The target is a FAS1-like dehydratase domain-containing protein from an unclassified Desulfosporosinus.

Target sequence: MIGKDLIGRESKPVRVKIEADVVRRFAETVGIPFENRVPPTFFGTFMKGSIEGVDLFQPGTIHGEQKFVYFQSVSIGDNIVYTRRIKDVFERSGKVGKMTFVIVETTGCNHAGEQVFSMSSTVIFSDHRDEI

Starting minibinder: VPRRLELTFRRPFDDDGGDSITVLVTVTDDNGRTRERVVKIPLSIIRAERNFLRETNDDDDDDDDYFLYFLAADRKVTKLVVDAEPKR

Folding the sequences together gives this model.
């Protein structure tokens, strides 16, 4: 189960080159034109880098929020290194149930070690308690 | 390096609108100015995103969860972000 003891756990670094073919396929998949540039949400495809003891794809999981913060532009052909981490875990309890909120942060740097982006995903777990 | 742009997707609680997911999209530029839009993302796009993520991450996990992230922007969201990017 996911608890506060997981806060601060990180993935190993993942290295990725932004390939034109991959970006083009992403643009086609989501129905936007490929204009030889990296679409703003492309970083959402950076989902390698498992975090030990964490499984975010359980049944009943809700993706409540996705945030991207951009520090520098990137170009096709750039090499990015990213890591993922459990940024926060907190609970909200009602009379009949408990929900666990997990914030997963992903941060990416360019070849010079400069931060290019960060992003966070808020995933909400219902702890078998029933609110309906 | 200072923040240039912030993009947030937030899912409302009661989105049972059939073939789409309603998403509030907020863009904050480097001056702190915020623009917001309500966007409907077709489930067909969400499923295509899931398949793309599975292919590009070489994911052998067998659990198909329909709760995968709606990470791709449609044309409206992309334009909102492009219009908010800082110019030099």
């Amino acid at each position: 189960m996911i608890g506060k003891d997981l806060i601060g756990r990180e993935s190993k670094p993942v290295r990725v080159k932004i390939e034109a073919d991959v970006v083009r396929r992403f643009a086609e998949t989501v129905g936007i034109p490929f204009e030889n540039r990296v679409p703003p949400t492309f970083f959402g495809t950076f989902m390698k880098g498992s975090i030990e003891g964490v499984d975010l794809f359980q049944p009943g999981t809700i993706h409540g929020e996705q945030k991207f913060v951009y520090f520098q532009s990137v170009s096709i052909g750039d090499n990015i290194v990213y890591t993922r981490r459990i940024k926060d875990v907190f609970e909200r309890s009602g009379k009949v149930g408990k929900m666990t909120f997990v914030i997963v942060e992903t941060t990416g740097c360019n070849h010079a070690g400069e931060q290019v982006f960060s992003m966070s995903s808020t995933v909400i777990f219902s702890d078998h308690r029933d609110e309906i | 390096v200072p923040r240039r742009l912030e993009l947030t997707f937030r899912r409302p609680f009661d989105d049972d609108g059939g073939d789409s997911i309603t998403v509030l999209v907020t863009v904050t530029d480097d001056n702190g100015r915020t623009r917001e839009r309500v966007v409907k993302i077709p489930l067909s796009i969400i499923r295509a995103e899931r398949n793309f993520l599975r292919e590009t991450n070489d994911d052998d996990d067998d659990d198909d969860d329909y709760f995968l992230y709606f990470l791709a922007a449609d044309r409206k969201v992309t334009k909102l972000v492009v219009d908010a990017e800082p110019k030099r």

All structures and effects on binding described here are computed, and none has been tested by experiment.

## Variant 1

Predicted binding after R10K+Y69R+L71F: reduced. In the binder's first strand, Lys10 fails to keep the salt bridge from Arg10 to target Glu65. Binder loop residue Tyr69 lies against target Met47 and His63, whereas arginine reaches only the methionine. In the second helix, Phe71 keeps the leucine's packing on target Gly44 and Gln66 but loses a backbone hydrogen bond to Thr41. With losses at all three sites, no one swap can be blamed, and the starting sequence remains the working design.

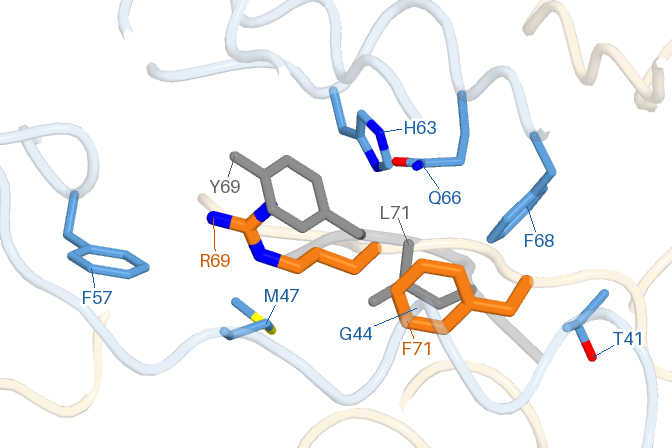
L71F and Y69R near target Gly44, Met47, His63 and Gln66, with old side chains gray, new ones orange and target residues blue. The close-ups each come from a single predicted structure, whose polar contacts are dashed; the discussion ignores those that don't recur across predictions.

## Variant 2

If T8H+L68H were made, binding would be expected to stay about the same. The binder's strand residue His8 adds a hydrogen bond to target Glu65 and touches Lys67, but binder Arg10 loses its salt bridge to that glutamate, so one polar contact may simply replace another. Binder position 68 only grazes target His63 with either side chain. Neither swap is kept.

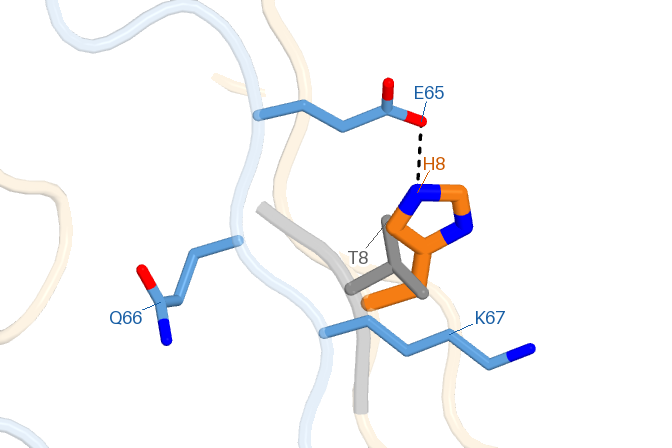
T8H beside target Glu65, Gln66 and Lys67.

## Variant 3

What R4I+F52E+A72T does to predicted binding is weaken it sharply, and the binder adopts a different pose. Its first-helix residue Phe52 normally rests on target Arg25, Phe26 and Thr45, where glutamate finds no stable contact. Binder Ile4 loses the backbone hydrogen bond to target Tyr70, and Thr72 leaves target Val30. Putting a charge in place of a well-packed ring is a plausible cause, though the swaps are not separated. All three are discarded.

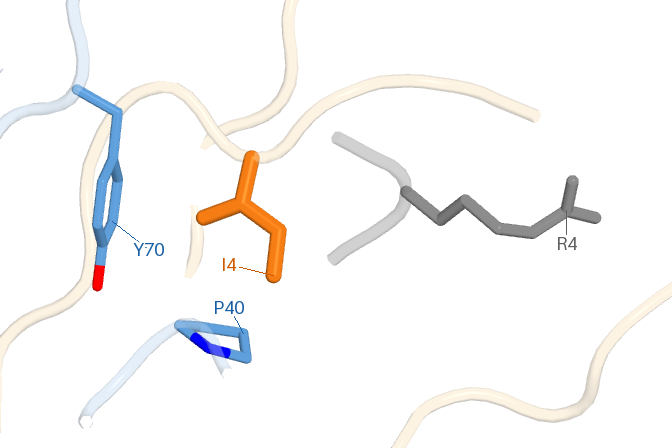
R4I near target Pro40 and Tyr70, with the old binder laid onto the new pose.

## Variant 4

Modeled binding after I45V+F52L+D63F: reduced. Two side chains on the binder's first helix shrink. Val45 only brushes target Val30, which isoleucine packs against, and Leu52 holds target Arg25 and Phe26 but trades Thr45 for Thr29. Binder Phe63 gains a loop contact with target Phe57, apparently too little to offset the thinner helix packing. The working design is unchanged.

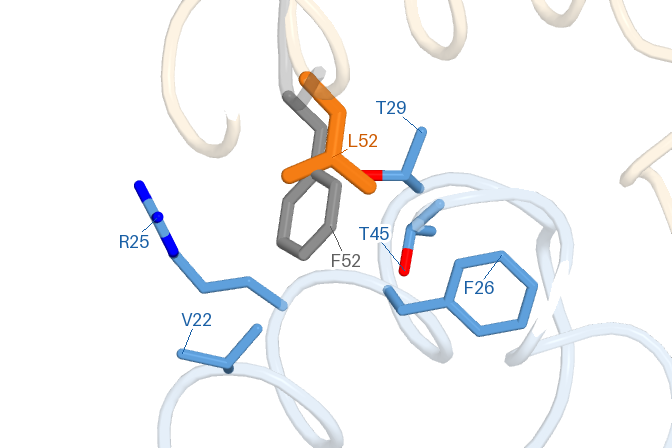
F52L among target Val22, Arg25, Phe26, Thr29 and Thr45.

## Variant 5

If E6I+L7Q+L53F were made, binding would be predicted to suffer. Binder Ile6 packs on target Lys67 and Val69 but cannot form the glutamate's salt bridge to the lysine. Binder Gln7 stays paired with target Phe68 and adds a hydrogen bond to Tyr70, while Phe53 keeps target Met47 and exchanges Thr45 for Phe57. The new contacts may not repay the lost charge pair and the polar group now set against aromatic rings. The swaps are dropped.

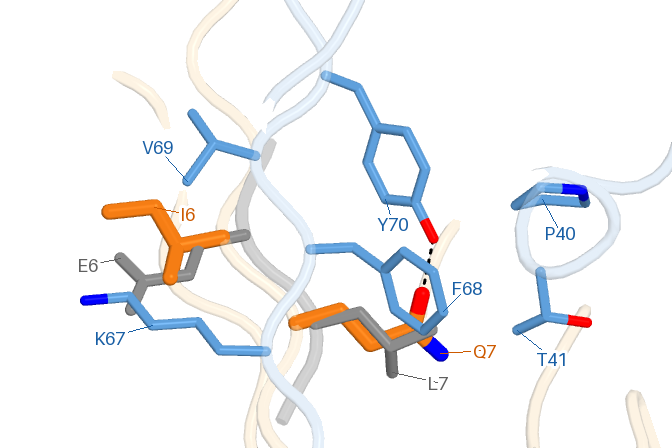
L7Q and E6I along target Lys67, Phe68, Val69 and Tyr70.

## Variant 6

What L5K+F67Y does to computed binding is leave it much as it is. Binder Lys5 reproduces both the backbone hydrogen bond and the packing that leucine offers target Tyr70, probably because the bond needs no particular side chain and lysine has a long nonpolar stem. In the binder loop, Tyr67 sits more loosely on target Thr61 than phenylalanine does, at little apparent cost. Neither swap is adopted.

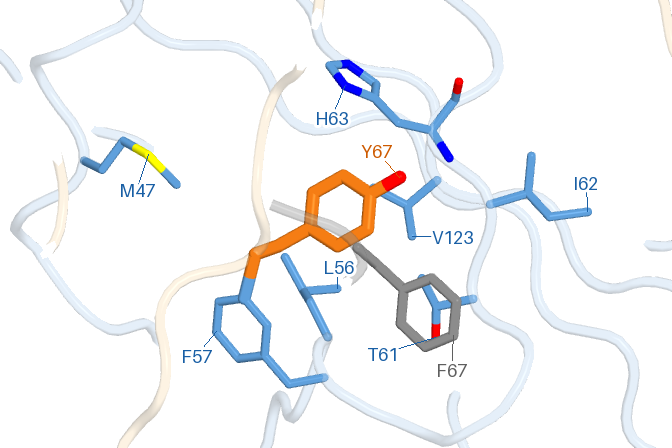
F67Y near target Thr61, His63 and Val123, with the old binder laid onto the new pose.

## Variant 7

Predicted binding after F67M+T78W: essentially unchanged. Binder Met67 moves from target Thr61 to the nonpolar Phe57 and Val123. On the binder's second helix, Trp78 covers target Ile32 and Pro33, where threonine hardly reaches. The contacts do not explain why this added packing brings no gain, and the working design stands.

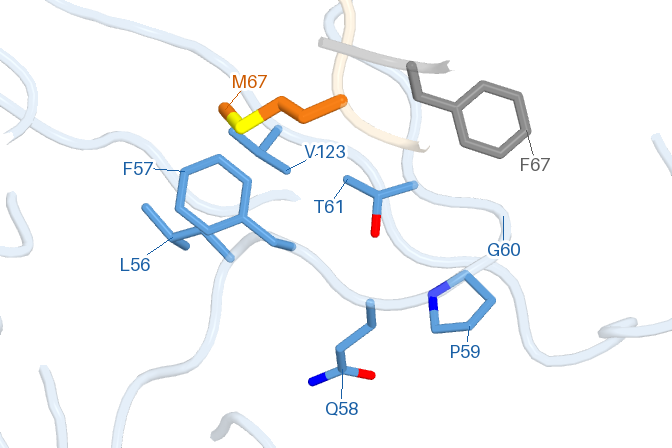
F67M near target Phe57, Thr61 and Val123.

## Variant 8

If E55Y+A73E were made, binding would be expected to fall steeply, and the variant cannot be placed on the target with confidence. In the working design, binder Glu55 forms a salt bridge with target Arg25, while the small Ala73 lies just off target Val30, Ile32 and Thr41. The swaps remove a charge pair and bring a charge toward a largely nonpolar patch. Either might be harmful, and both are rejected.

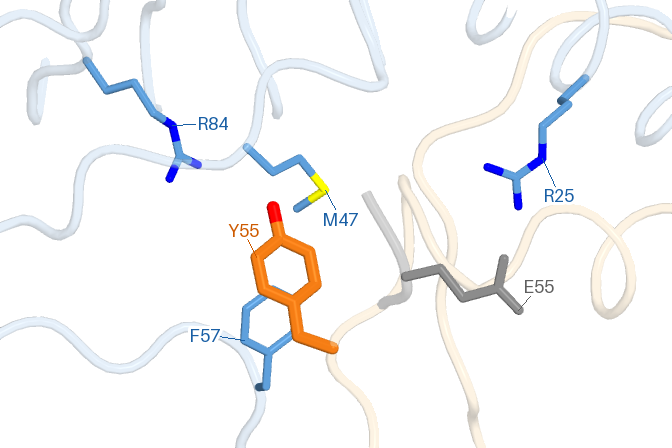
E55Y near target Arg25, with the variant laid onto the working design's pose.

## Variant 9

What R4P+N57M does to modeled binding is leave it about level. Binder Pro4, which has no amide hydrogen, loses the backbone bond to target Tyr70 but packs on Val69 and Phe71. Binder Met57 gives up the asparagine's contacts with target Met47 and Lys48, including a hydrogen bond to the lysine's backbone. These interactions seem dispensable here, but with no gain the swaps are not retained.

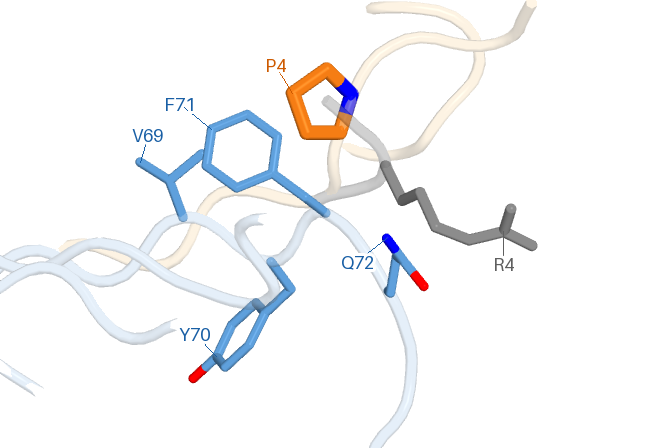
R4P beside target Val69, Tyr70, Phe71 and Gln72.

## Variant 10

Computed binding after F52E+Y69S: greatly reduced, with no reliable placement of the binder. Two of its aromatic residues go at once: Phe52 from target Arg25, Phe26 and Thr45, and Tyr69 from target Met47 and His63. Neither a carboxylate nor a short hydroxyl side chain is likely to replace that packing. F52E now appears in two large predicted losses, which casts suspicion on it without isolating it. The working design stays.

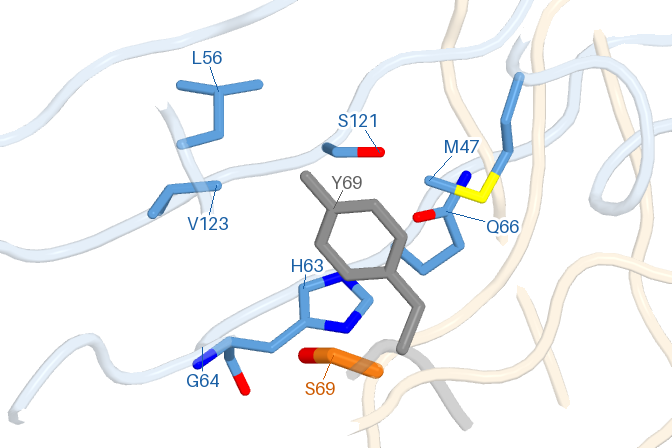
Y69S near target Met47, His63 and Gln66, with the variant laid onto the working design's pose.

## Variant 11

If R4P+D63V were made, binding would be predicted to change little. Binder Pro4 again trades a backbone hydrogen bond for packing on target Val69, while keeping Phe71. Binder Val63 settles against target Phe57, which aspartate only skims. As in variants 4 and 7, reaching this ring is not enough for a predicted gain. Both swaps are set aside.

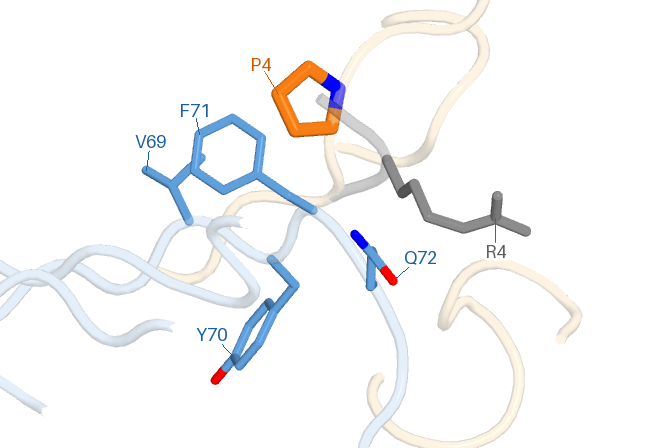
R4P next to target Val69, Tyr70 and Phe71.

## Variant 12

What L7W+A48K does to predicted binding is weaken it. Binder Leu7 both packs on target Phe68 and pairs with its backbone, but tryptophan does neither firmly, and nearby binder Phe9 loses target Thr41. Binder position 48 stays at the fringe of target Thr29. The likeliest reading is that the bulky indole disturbs the pairing of the two strands. Neither swap is kept.

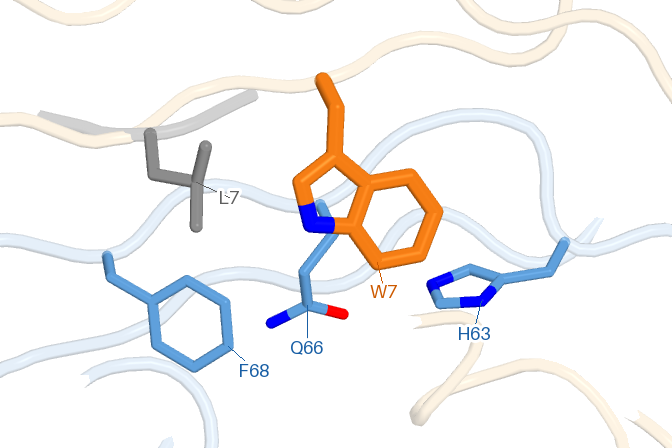
L7W near target His63, Gln66 and Phe68, with the old binder laid onto the new pose.

## Variant 13

Modeled binding after L53M+L68F: about the same. Binder Met53, flexible and close to leucine in size, preserves the packing on target Thr45 and Met47. Binder Phe68 gains packing and a backbone hydrogen bond with target His63, but its neighbor Tyr69 loses that histidine, so the changes may cancel. The working design is retained.

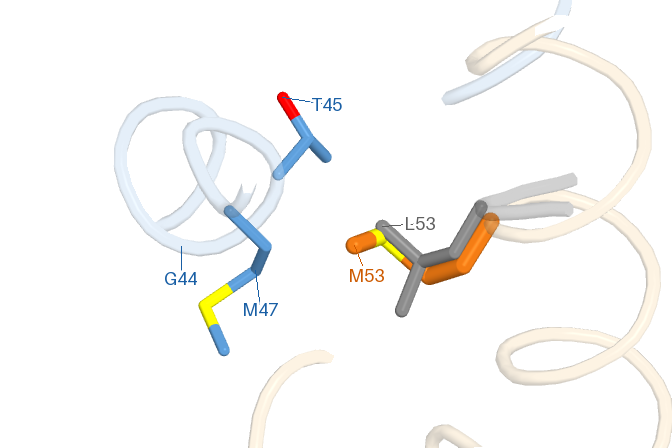
L53M beside target Gly44, Thr45 and Met47.

## Variant 14

If L7G+D65L were made, binding would be expected to weaken. Binder Gly7 keeps the backbone bond to target Phe68 but has no side chain to pack on the ring, and glycine generally destabilizes strands. Binder Leu65 picks up target Phe57. Three different replacements of Leu7 have now accompanied predicted losses, suggesting that a medium-sized aliphatic group fits best. The variant is discarded.

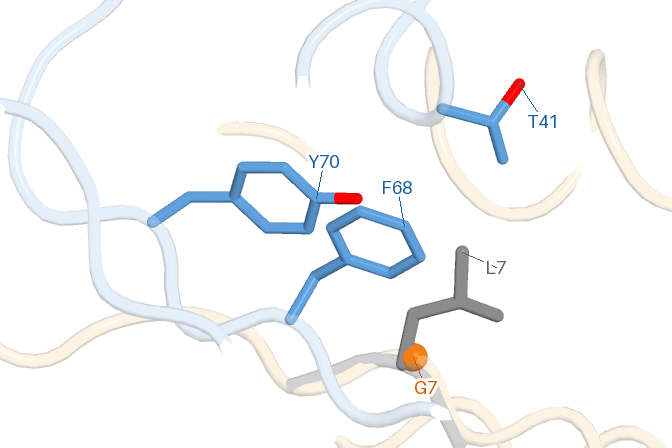
L7G near target Thr41, Phe68 and Tyr70.

## Variant 15

What F9Y+A73G does to computed binding is leave it roughly as is. Binder Tyr9 keeps its backbone bond to target Gln66 but no longer packs on Thr41 and Phe68. New contacts from binder Phe13 to target Phe101 and Ile124 may compensate. Binder Gly73, like alanine, stays just short of target Val30, Ile32 and Thr41. Neither swap goes forward.

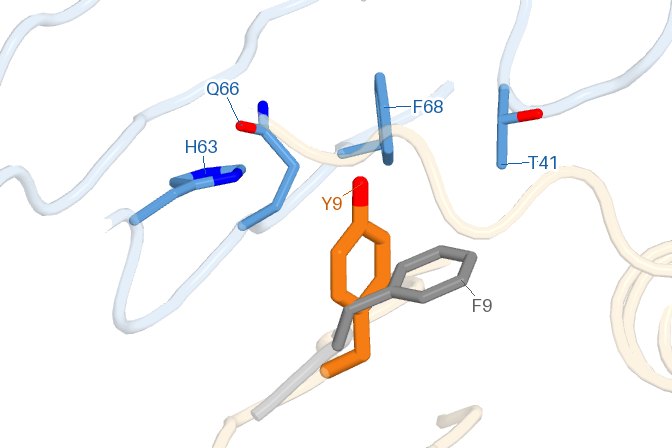
F9Y among target Thr41, His63, Gln66 and Phe68.

## Variant 16

Predicted binding after E49D+L53A: reduced. On the binder's first helix, Asp49 still touches target Val30, but Ala53 loses target Thr45 and scarcely reaches Met47. Since methionine keeps both contacts and is tolerated, the missing nonpolar bulk at binder position 53 is the more probable cause. The starting sequence is still the working design.

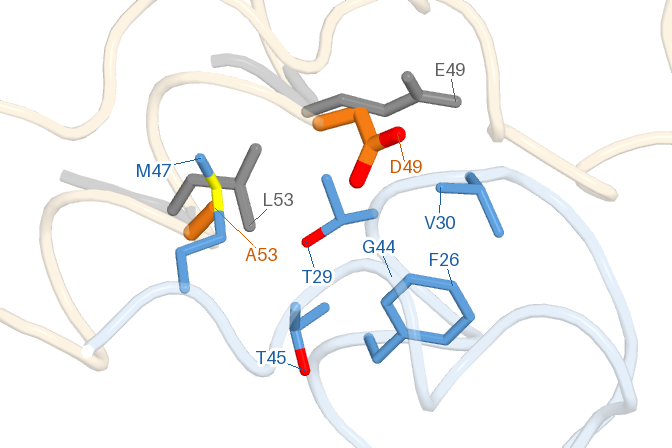
E49D and L53A near target Val30, Thr45 and Met47.

## Variant 17

If E49A+D59V+D74Q were made, binding would be predicted to improve greatly. In the binder's second helix, Asp74 only grazes target Val30 and Ile32. The longer, neutral Gln74 packs on both, and on Pro39 and Thr41, and hydrogen-bonds to the backbone and side chain of Thr41. Binder Ala49 withdraws from target Val30, while position 59 has no stable contact before or after.

The glutamine is the most visible explanation, since it suits a nonpolar patch containing a hydrogen-bonding partner. The other swaps also remove negative charges and may contribute. All three enter the working design.

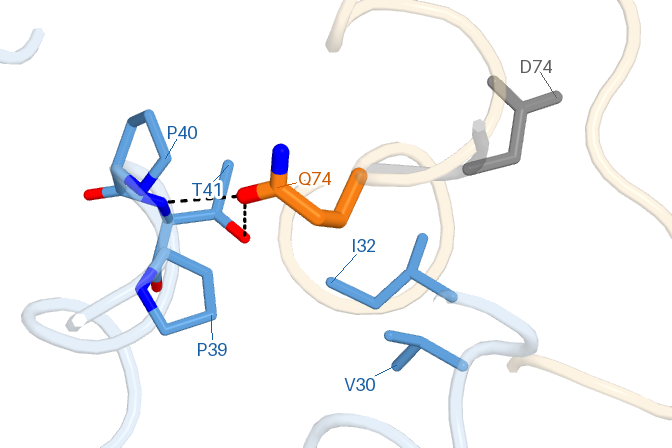
D74Q among target Val30, Ile32, Pro39, Pro40 and Thr41.

## Variant 18

What Y66Q+L71F does to modeled binding is strengthen it further. Binder Leu71 now lies on target Phe26, Gly44 and Thr45, and phenylalanine keeps all three while adding Thr41. Binder Gln66 only skirts target Gly60 through His63. Elsewhere, binder Phe52 gains target Thr45, and the salt bridge from binder Glu55 to target Arg25 disappears without preventing the improvement.

A fuller fit at binder position 71 is a reasonable inference. L71F was also part of the weaker variant 1, where it had different companion swaps and did not pack on target Phe26, so its value may depend on context. Both swaps are carried forward.

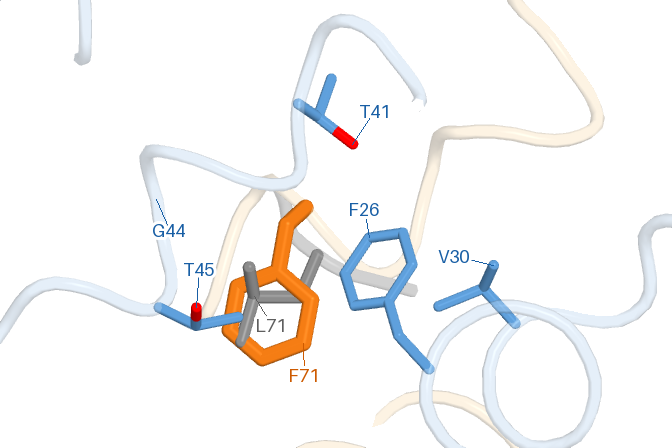
L71F among target Phe26, Val30, Thr41, Gly44 and Thr45.

## Variant 19

Computed binding after E6Q+D63P: greatly reduced. Binder Gln6 keeps its packing on target Lys67 and Val69, but the salt bridge to the lysine becomes a hydrogen bond. Nearby, binder Arg3 loses target Val69 and Phe71, and binder Arg4 loses its backbone bond to Tyr70. Binder Pro63 touches target Phe57 but may also constrain its own loop. The result echoes the loss of Glu6 in variant 5, although the proline could share the blame. Neither swap is kept.

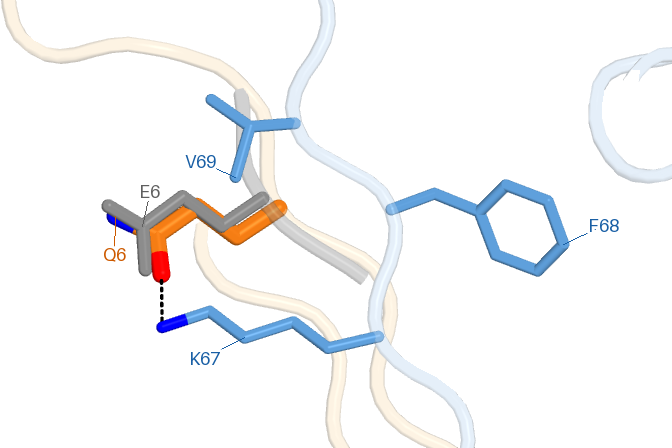
E6Q beside target Lys67, Phe68 and Val69.

## The resulting design

The best design is variant 18, which carries E49A+D59V+Y66Q+L71F+D74Q. It is predicted to bind far better than the starting sequence, and its interface is modeled with confidence.

Final sequence: VPRRLELTFRRPFDDDGGDSITVLVTVTDDNGRTRERVVKIPLSIIRAARNFLRETNDVDDDDDDQFLYFFAAQRKVTKLVVDAEPKR

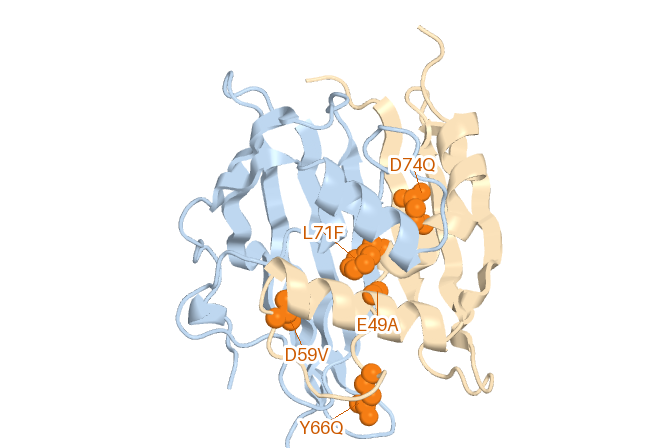
The whole final complex, with the target pale blue, the binder pale orange and side chains that differ from the start as orange spheres.

## What the target wants

The predictions favor a binder strand, residues 4 to 11, paired backbone to backbone with the target from Gly64 to Tyr70. Along it they prefer glutamate at binder position 6, opposite target Lys67, and leucine at position 7, against target Phe68. Binder positions 4, 5, 8 and 9 accept some substitution.

They also favor nonpolar packing on the target's helices: phenylalanine at binder position 52, against target Arg25 and Phe26, and leucine or methionine at position 53, against target Thr45 and Met47. Binder Tyr69, also on target Met47, appears worth keeping. The best model places binder Phe71 over target Phe26 and Gly44, and binder Gln74 where its stem meets target Val30 and Ile32 and its amide bonds to Thr41.

The changes to avoid, on these predictions, are a negative charge at binder position 52 and possibly 73, loss of the charge at 6, a much smaller side chain at 53, and a tiny, bulky or polar one at 7. Extra contact with target Phe57 offers no evident benefit by itself. Because every variant combines swaps, each of these preferences is an inference.